The target is the preprotein translocase subunit SecB from a Clostridiales bacterium.

Target sequence: MFDFEKYFSLNQDLLLKQIDYKSIEVHDSPETAKLVCKDELEILKIDEEKIDLIFTRKLNFEPKCLYELTISFGFSLVFNQNNKLEVDWNKIDFVKELKDDQNVVLGNIISRVSLLISEITSCNGFIPIITPPSFMS

Starting minibinder sequence: SNKYEVKYVENYRIELIKRGDKVTVRLYEIEDDEEKLVLEAIYRPNSAKHKGDIPVEKFLEWLPIVKKALQEFLSS

The two are predicted to dock like this:
């Protein structure tokens, strides 16, 4: 398990990268529908100062109704330069290590994203969408 | 029908372009007589799309401004 808190500081600035919203019109509205949430995490760039990542949350309903939403946020892990040379970074699978249940860094990011999604969706005159504060696969 | 409008609100210039069912909104931030495109949104009757590298706090600040301008544009 990689100790992200020792070797990085989290840049608090989230960047909104993408919103793709589509309303779904159906002939007959279903009596019940399940909100499905799928998450993706990707590395965008690694340089000497930081690692840039993109977190994407995709929402849809089963059966297909109401809407589909894809929203992506960028964030950065900034190297602690005092400790940077202690690690052979070529051997670290960052996405795998961030998704580890014992690592709280991604969980904290996703908690903020969940709140932001509810805030953004409430501006469209809908009941705020509350999504899980954890990675969904 | 097609429609084009430019609005100025605070230190922003808002460009609204309607072509058929598609509405494009461009928000420019004005600083020291220079403009920078900071938001582009594409709306259709059943969809909305945004792209860019936008600080989330700025996006939340801009969203009500864009929404009001869009509502006025479509109702006129």
């Amino acid at each position: 398990m990689f100790d992200f808190e020792k070797y990085f500081s989290l840049n608090q600035d989230l960047l909104l990268k993408q919103i793709d919203y589509k309303s779904i019109e159906v002939h007959d509205s279903p009596e019940t529908a399940k909100l499905v949430c799928k998450d993706e995490l990707e590395i965008l760039k690694i340089d000497e100062e930081k690692i840039d990542l993109i977190f994407t949350r995709k929402l849809n309903f089963e059966p297909k109704c109401l809407y589909e939403l894809t929203i992506s946020f960028g964030f950065s892990l900034v190297f602690n330069q005092n400790n940077k040379l202690e690690v052979d970074w070529n051997k670290i699978d960052f996405v795998k290590e961030l998704k580890d249940d014992q690592n709280v860094v991604l969980g904290n990011i996703i908690s903020r994203v969940s709140l932001l999604i509810s805030e953004i969706t409430s501006c469209n005159g809908f009941i705020p969408i509350i999504t899980p504060p954890s990675f969904m696969s | 029908s097609n429609k084009y409008e430019v609005k100025y609100v605070e230190n922003y210039r808002i460009e609204l372009i309607k072509r058929g069912d598609k509405v494009t909104v461009r928000l420019y931030e004005i600083e020291d007589d220079e403009e920078k495109l900071v938001l582009e949104a594409i709306y259709r009757p059943n969809s909305a799309k945004h792209k860019g590298d936008i600080p989330v706090e700025k996006f939340l600040e801009w969203l009500p401004i864009v929404k009001k301008a869009l509502q006025e544009f479509l109702s006129s």

All structures and binding effects described here are computed predictions, and none has been measured.

## Mutant 1: positions 52, 53 and 59

Problem: In the binder, G52 makes a backbone hydrogen bond with target K17, D53 forms a salt bridge with that lysine, and F59 rests against target L16, I19 and I120. What follows from G to E at position 52, D to E at position 53 and F to L at position 59?

Solution: The mutant scores far below the starting design, which remains the working design. No reliable bound structure emerges, so the loss cannot be traced to one mutation.

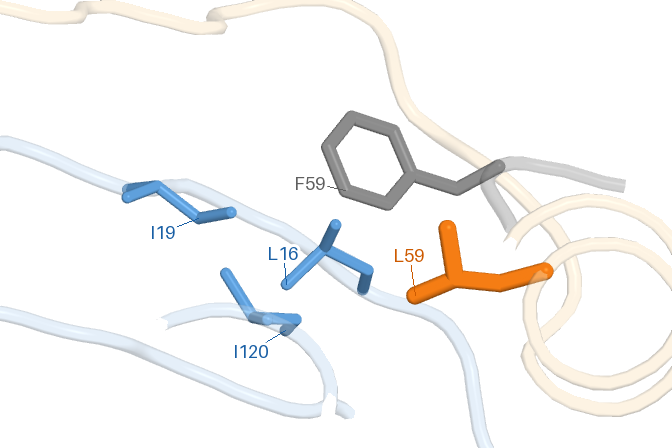
Binder F to L at position 59 beside target L16, I19 and I120, with the old side chain gray, the new one orange and target residues blue. The close-ups each come from a single predicted structure, whose polar contacts are dashed; the discussion ignores those that don't recur across predictions.

## Mutant 2: position 59

Problem: Binder F59 reaches that hydrophobic patch from the first helix. How does F to L at position 59 fare alone?

Solution: It underperforms the working design in silico. Leucine keeps target L16 and I120 but loses I19, suggesting that the larger ring spans the patch better.

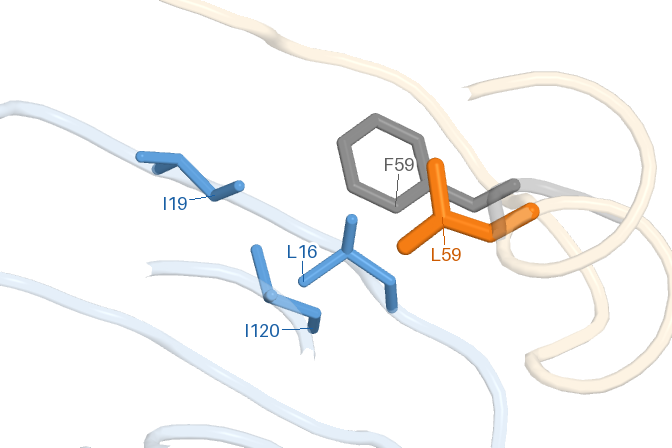
Binder F to L at position 59, with target L16, I19 and I120.

## Mutant 3: position 46

Problem: Binder loop residue N46 hydrogen-bonds to target S23 through both backbone and side chain. What does N to A at position 46 do?

Solution: This mutant scores below the working design. Only the bond between backbones survives, so the polar side chain probably helps secure this end of the interface.

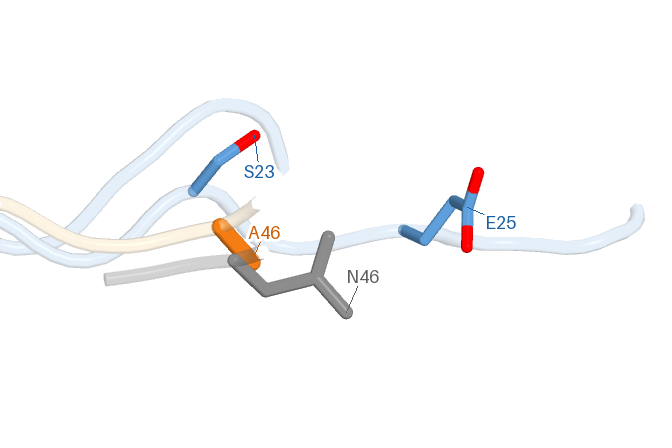
Binder N to A at position 46, with target S23 and E25.

## Mutant 4: positions 47 and 53

Problem: Binder S47, in the fifth strand, lies against target K22, while D53 pairs with target K17. What about S to N at position 47 and D to V at position 53?

Solution: The pair underperforms in silico, and its placement on the target is uncertain. Valine cannot form a salt bridge, a plausible cost, though either mutation could be responsible.

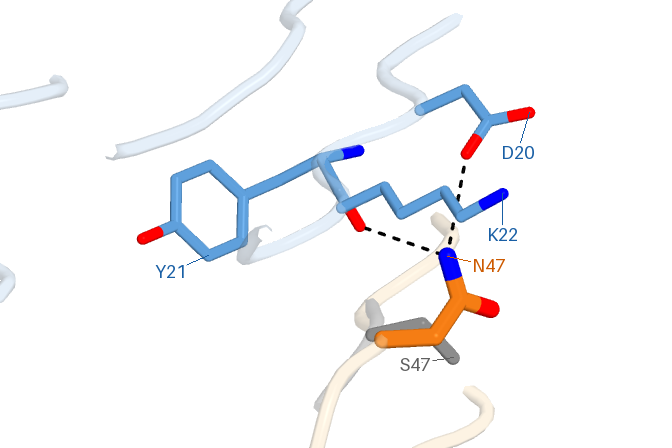
Binder S to N at position 47, with target D20, Y21 and K22.

## Mutant 5: positions 47, 48 and 63

Problem: Binder S47 touches target K22, A48 meets Y21 through backbone and side chain, and helical L63 touches C123. How do S to I at position 47, A to S at position 48 and L to R at position 63 perform?

Solution: Together they score below the working design. Binder I47 only grazes the target, and S48 keeps its backbone bond but stops packing against Y21. Binder R63 adds hydrogen bonds to the backbone of target E119 and I120, which apparently cannot offset looser strand packing.

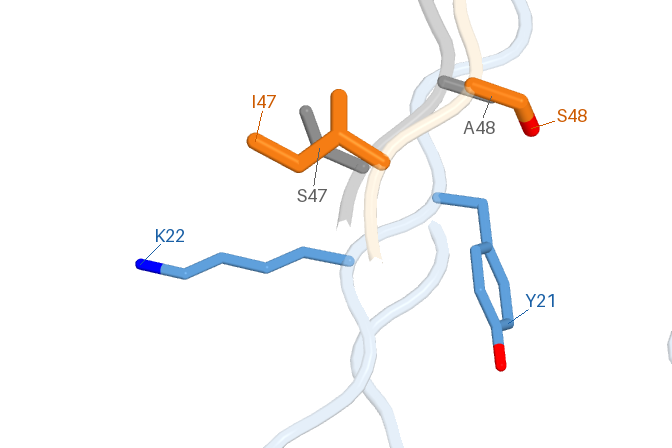
Binder S to I at position 47 and A to S at position 48, with target Y21 and K22.

## Mutant 6: positions 46 and 48

Problem: Binder N46 and A48 hold target S23 and Y21, respectively. What comes of N to S at position 46 and A to G at position 48?

Solution: The mutant underperforms in silico, with no dependable binding pose. A shorter polar side chain and a flexible glycine may both loosen the strand pairing.

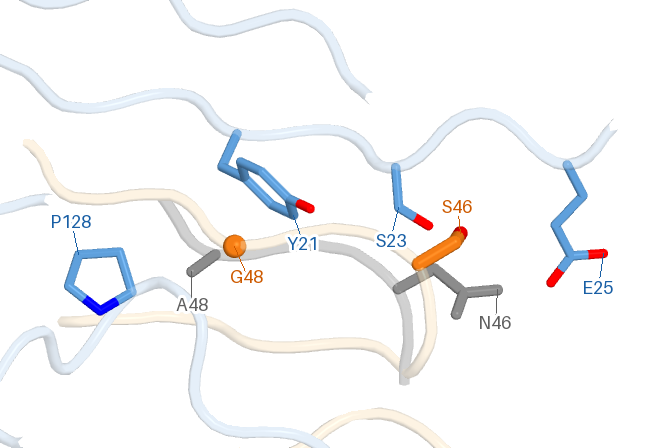
Binder N to S at position 46 and A to G at position 48, with target Y21, S23, E25 and P128.

## Mutant 7: position 52

Problem: Binder loop residue G52 offers target K17 only a backbone hydrogen bond. What is the effect of G to L at position 52?

Solution: It outperforms the working design in silico and replaces it. Leucine keeps the bond and packs along target L16, K17, Q18 and I19. The binder shifts, and its H50 gains hydrogen bonds to target I19 and D20. Added packing and a less flexible loop could both contribute.

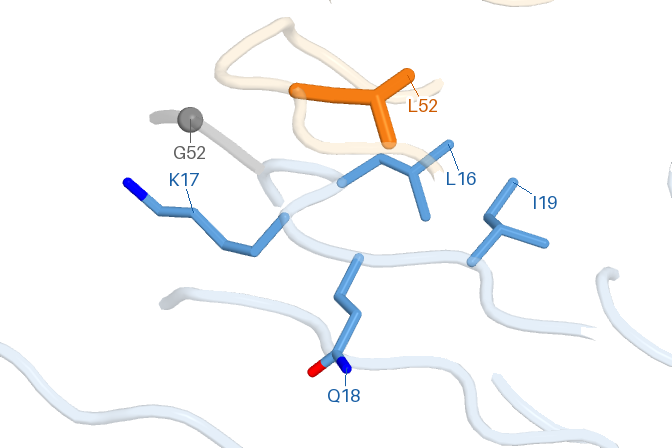
Binder G to L at position 52, with target L16, K17, Q18 and I19.

## Mutant 8: position 51

Problem: Binder K51, in the fifth strand, only brushes target K17. How does K to N at position 51 fare?

Solution: The score falls far below that of the working design, and no trustworthy pose remains. The contacts do not explain this, though asparagine's lower preference for strands might.

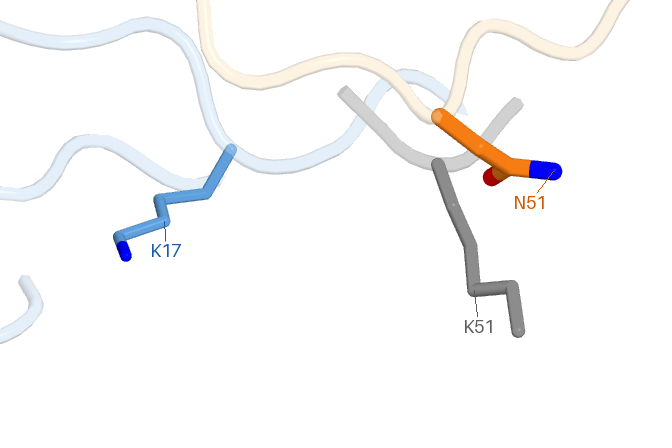
Binder K to N at position 51, with target K17.

## Mutant 9: position 56

Problem: Binder V56, in the first helix, bonds to the backbone of target L14 and nestles against F73 and L116. What happens with V to M at position 56?

Solution: Methionine underperforms valine in silico. It loses those contacts and merely skims target L16, so this site seems to suit a compact side chain.

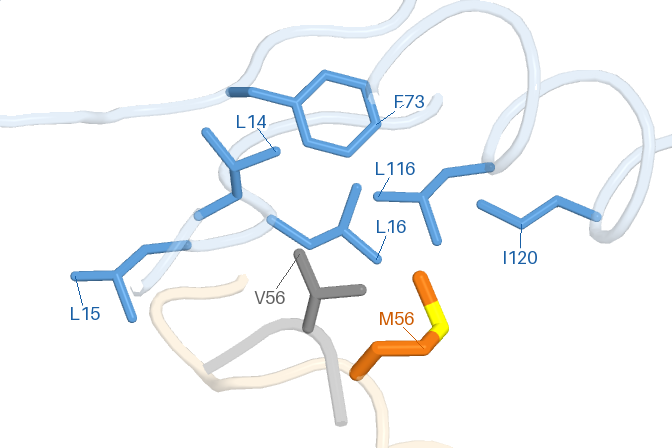
Binder V to M at position 56, with target L14, L15, L16, F73, L116 and I120.

## Mutant 10: positions 43 and 44

Problem: In the binder's fourth strand, Y43 leans on target I129, while R44 has no lasting target contact. What about Y to F at position 43 and R to T at position 44?

Solution: This pair scores far below the working design and cannot be placed with confidence. The contacts offer no clear reason, and an effect on the binder's own fold is possible.

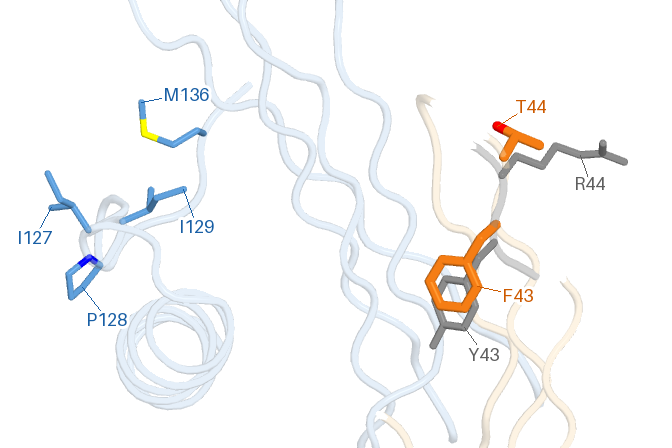
Binder Y to F at position 43 and R to T at position 44, with target I127, P128, I129 and M136.

## Mutant 11: positions 50 and 67

Problem: Binder strand residue H50 packs against target I19 and hydrogen-bonds to I19 and D20, while helical K67 touches target G125. How do H to I at position 50 and K to L at position 67 perform?

Solution: The mutant underperforms in silico by a wide margin. Binder I50 keeps the packing and backbone pairing with target I19 but loses the other hydrogen bonds, and L67 makes no stable contact. The pose moves, and binder L52 leaves target Q18 and I19. Losing histidine's polar ring may matter, but it is not tested alone.

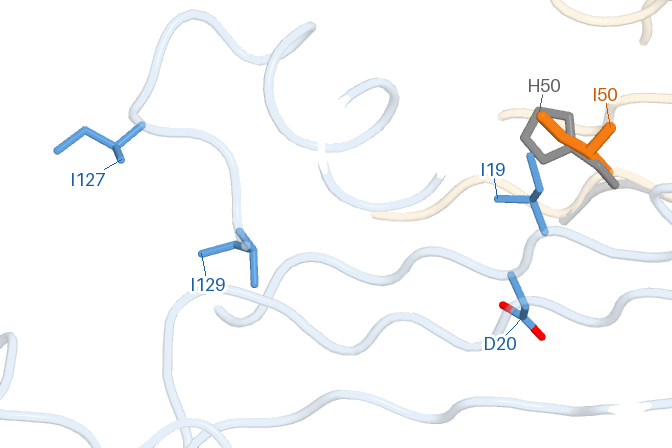
Binder H to I at position 50, with target I19, D20, I127 and I129.

## Mutant 12: positions 52 and 63

Problem: Binder L52 covers target L16 through I19, and L63 now touches target F126. What follows from L to A at position 52 and L to M at position 63?

Solution: The mutant scores far above the working design, and both mutations carry forward. Binder A52 retains target L16 and K17, while M63 has no persistent target contact. Elsewhere, binder V56 regains target L16, and binder E57 forms a salt bridge with target R112. Better seating of the helix may explain the gain, but neither mutation can take sole credit.

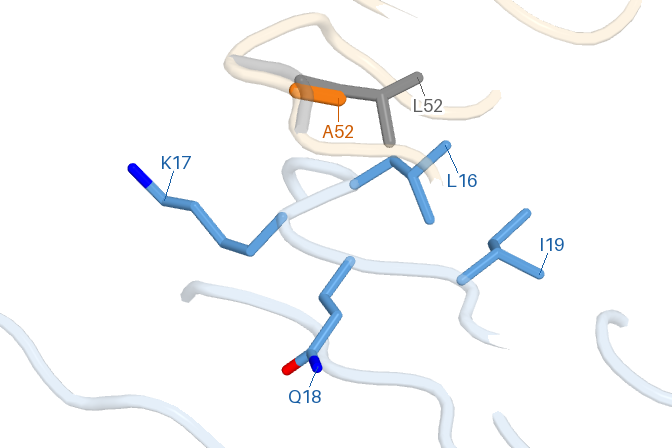
Binder L to A at position 52, with target L16, K17, Q18 and I19.

## Mutant 13: positions 52, 54 and 67

Problem: Binder A52 touches target L16 and K17, loop residue I54 bonds to the backbone of L16, and K67 grazes C123 and N124. What comes of A to L at position 52, I to A at position 54 and K to Q at position 67?

Solution: This combination outperforms the working design in silico and takes its place. Binder L52 and A54 preserve their predecessors' contacts, and Q67 makes no steady one. As the pose shifts, binder V56 trades target L14 for I120, binder S47 and D53 pack against target K22 and K17, and the salt bridge to target R112 disappears. The benefit may lie in this overall fit.

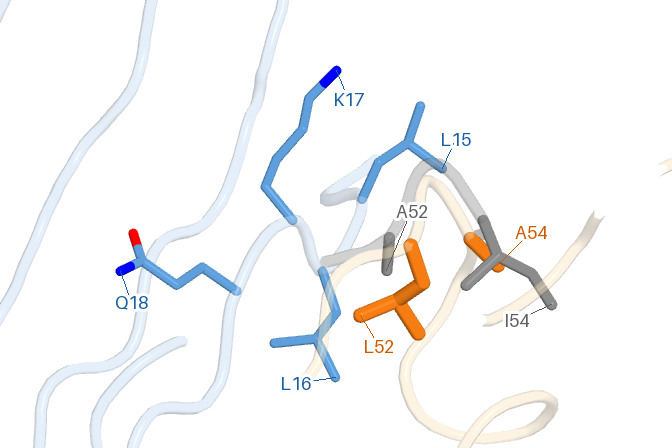
Binder A to L at position 52 and I to A at position 54, with target L15, L16, K17 and Q18.

## Mutant 14: position 53

Problem: Binder D53 both packs against target K17 and pairs with its charge. What does D to E at position 53 do?

Solution: Glutamate scores below aspartate. The salt bridge survives, but packing moves to target L15, and binder N46 loses a hydrogen bond to target S23. Length appears to matter as well as charge.

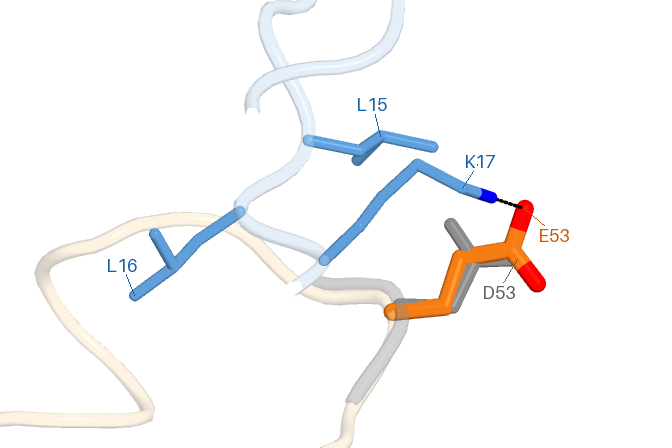
Binder D to E at position 53, with target L15, L16 and K17.

## Mutant 15: positions 50 and 59

Problem: Binder H50 engages target I19 and D20, and F59 covers L16 and I19. How do H to L at position 50 and F to I at position 59 fare?

Solution: They underperform heavily in silico, leaving no credible pose. Both rings that meet target I19 are gone, a likely cause, though their separate effects are unknown.

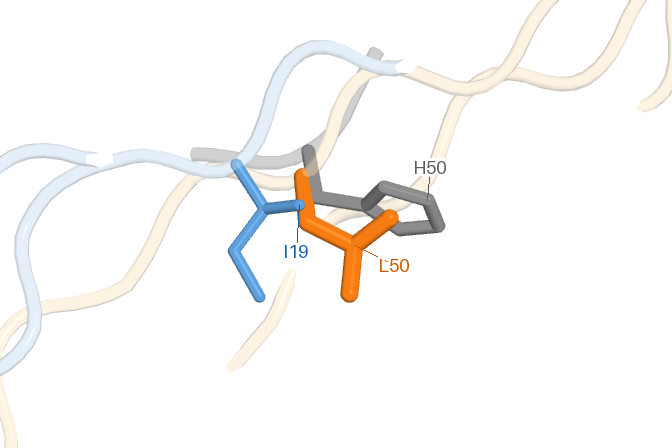
Binder H to L at position 50, with target I19.

## Mutant 16: position 53

Problem: Binder D53 sits in the loop, salt-bridged to target K17. What is the effect of D to P at position 53?

Solution: Proline scores far below the working design. It hardly reaches target L16 and K17. The charge pair is lost, and the rigid ring may distort the loop between the backbone bonds at binder positions 52 and 54.

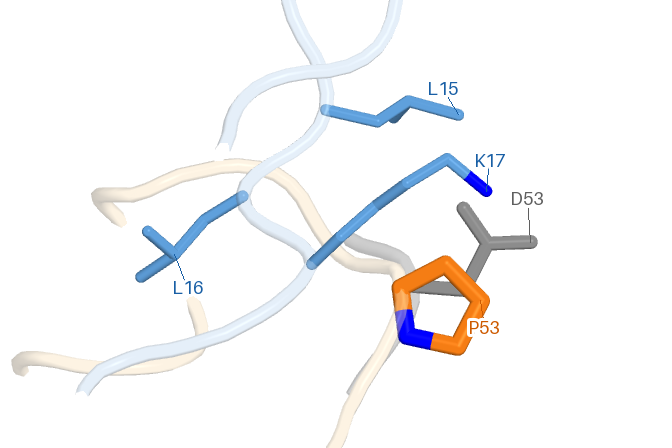
Binder D to P at position 53, with target L15, L16 and K17.

## What this target wants

Mutant 13 is the overall best, scoring far above the start with a confidently predicted interface. It carries G to L at position 52, I to A at position 54, L to M at position 63 and K to Q at position 67.

Final sequence: SNKYEVKYVENYRIELIKRGDKVTVRLYEIEDDEEKLVLEAIYRPNSAKHKLDAPVEKFLEWMPIVQKALQEFLSS

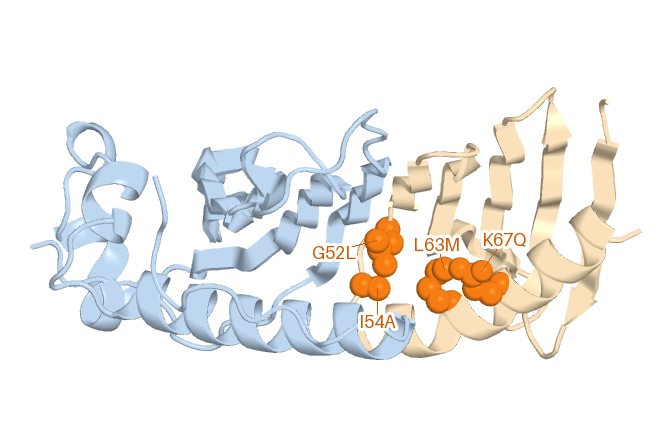
The final complex, with the target pale blue, the binder pale orange and side chains that differ from the start as orange spheres.

The predictions favor a binder that pairs its backbone with the target from L16 to S23, using positions 46, 48, 50, 52 and 54. Along that edge they favor polar asparagine at 46, histidine at 50, leucine or alanine over glycine at 52, and a short acidic side chain at 53 facing target K17. On the binder's helix, compact V56 and aromatic F59 cover the hydrophobic patch formed by target L16, I19, F73, L116 and I120.

The single mutations argue against alanine at binder position 46, asparagine at 51, methionine at 56, leucine at 59, and glutamate or especially proline at 53. Replacing binder Y43, R44, S47, A48 or H50 also looks risky, though that evidence comes only from combined mutations.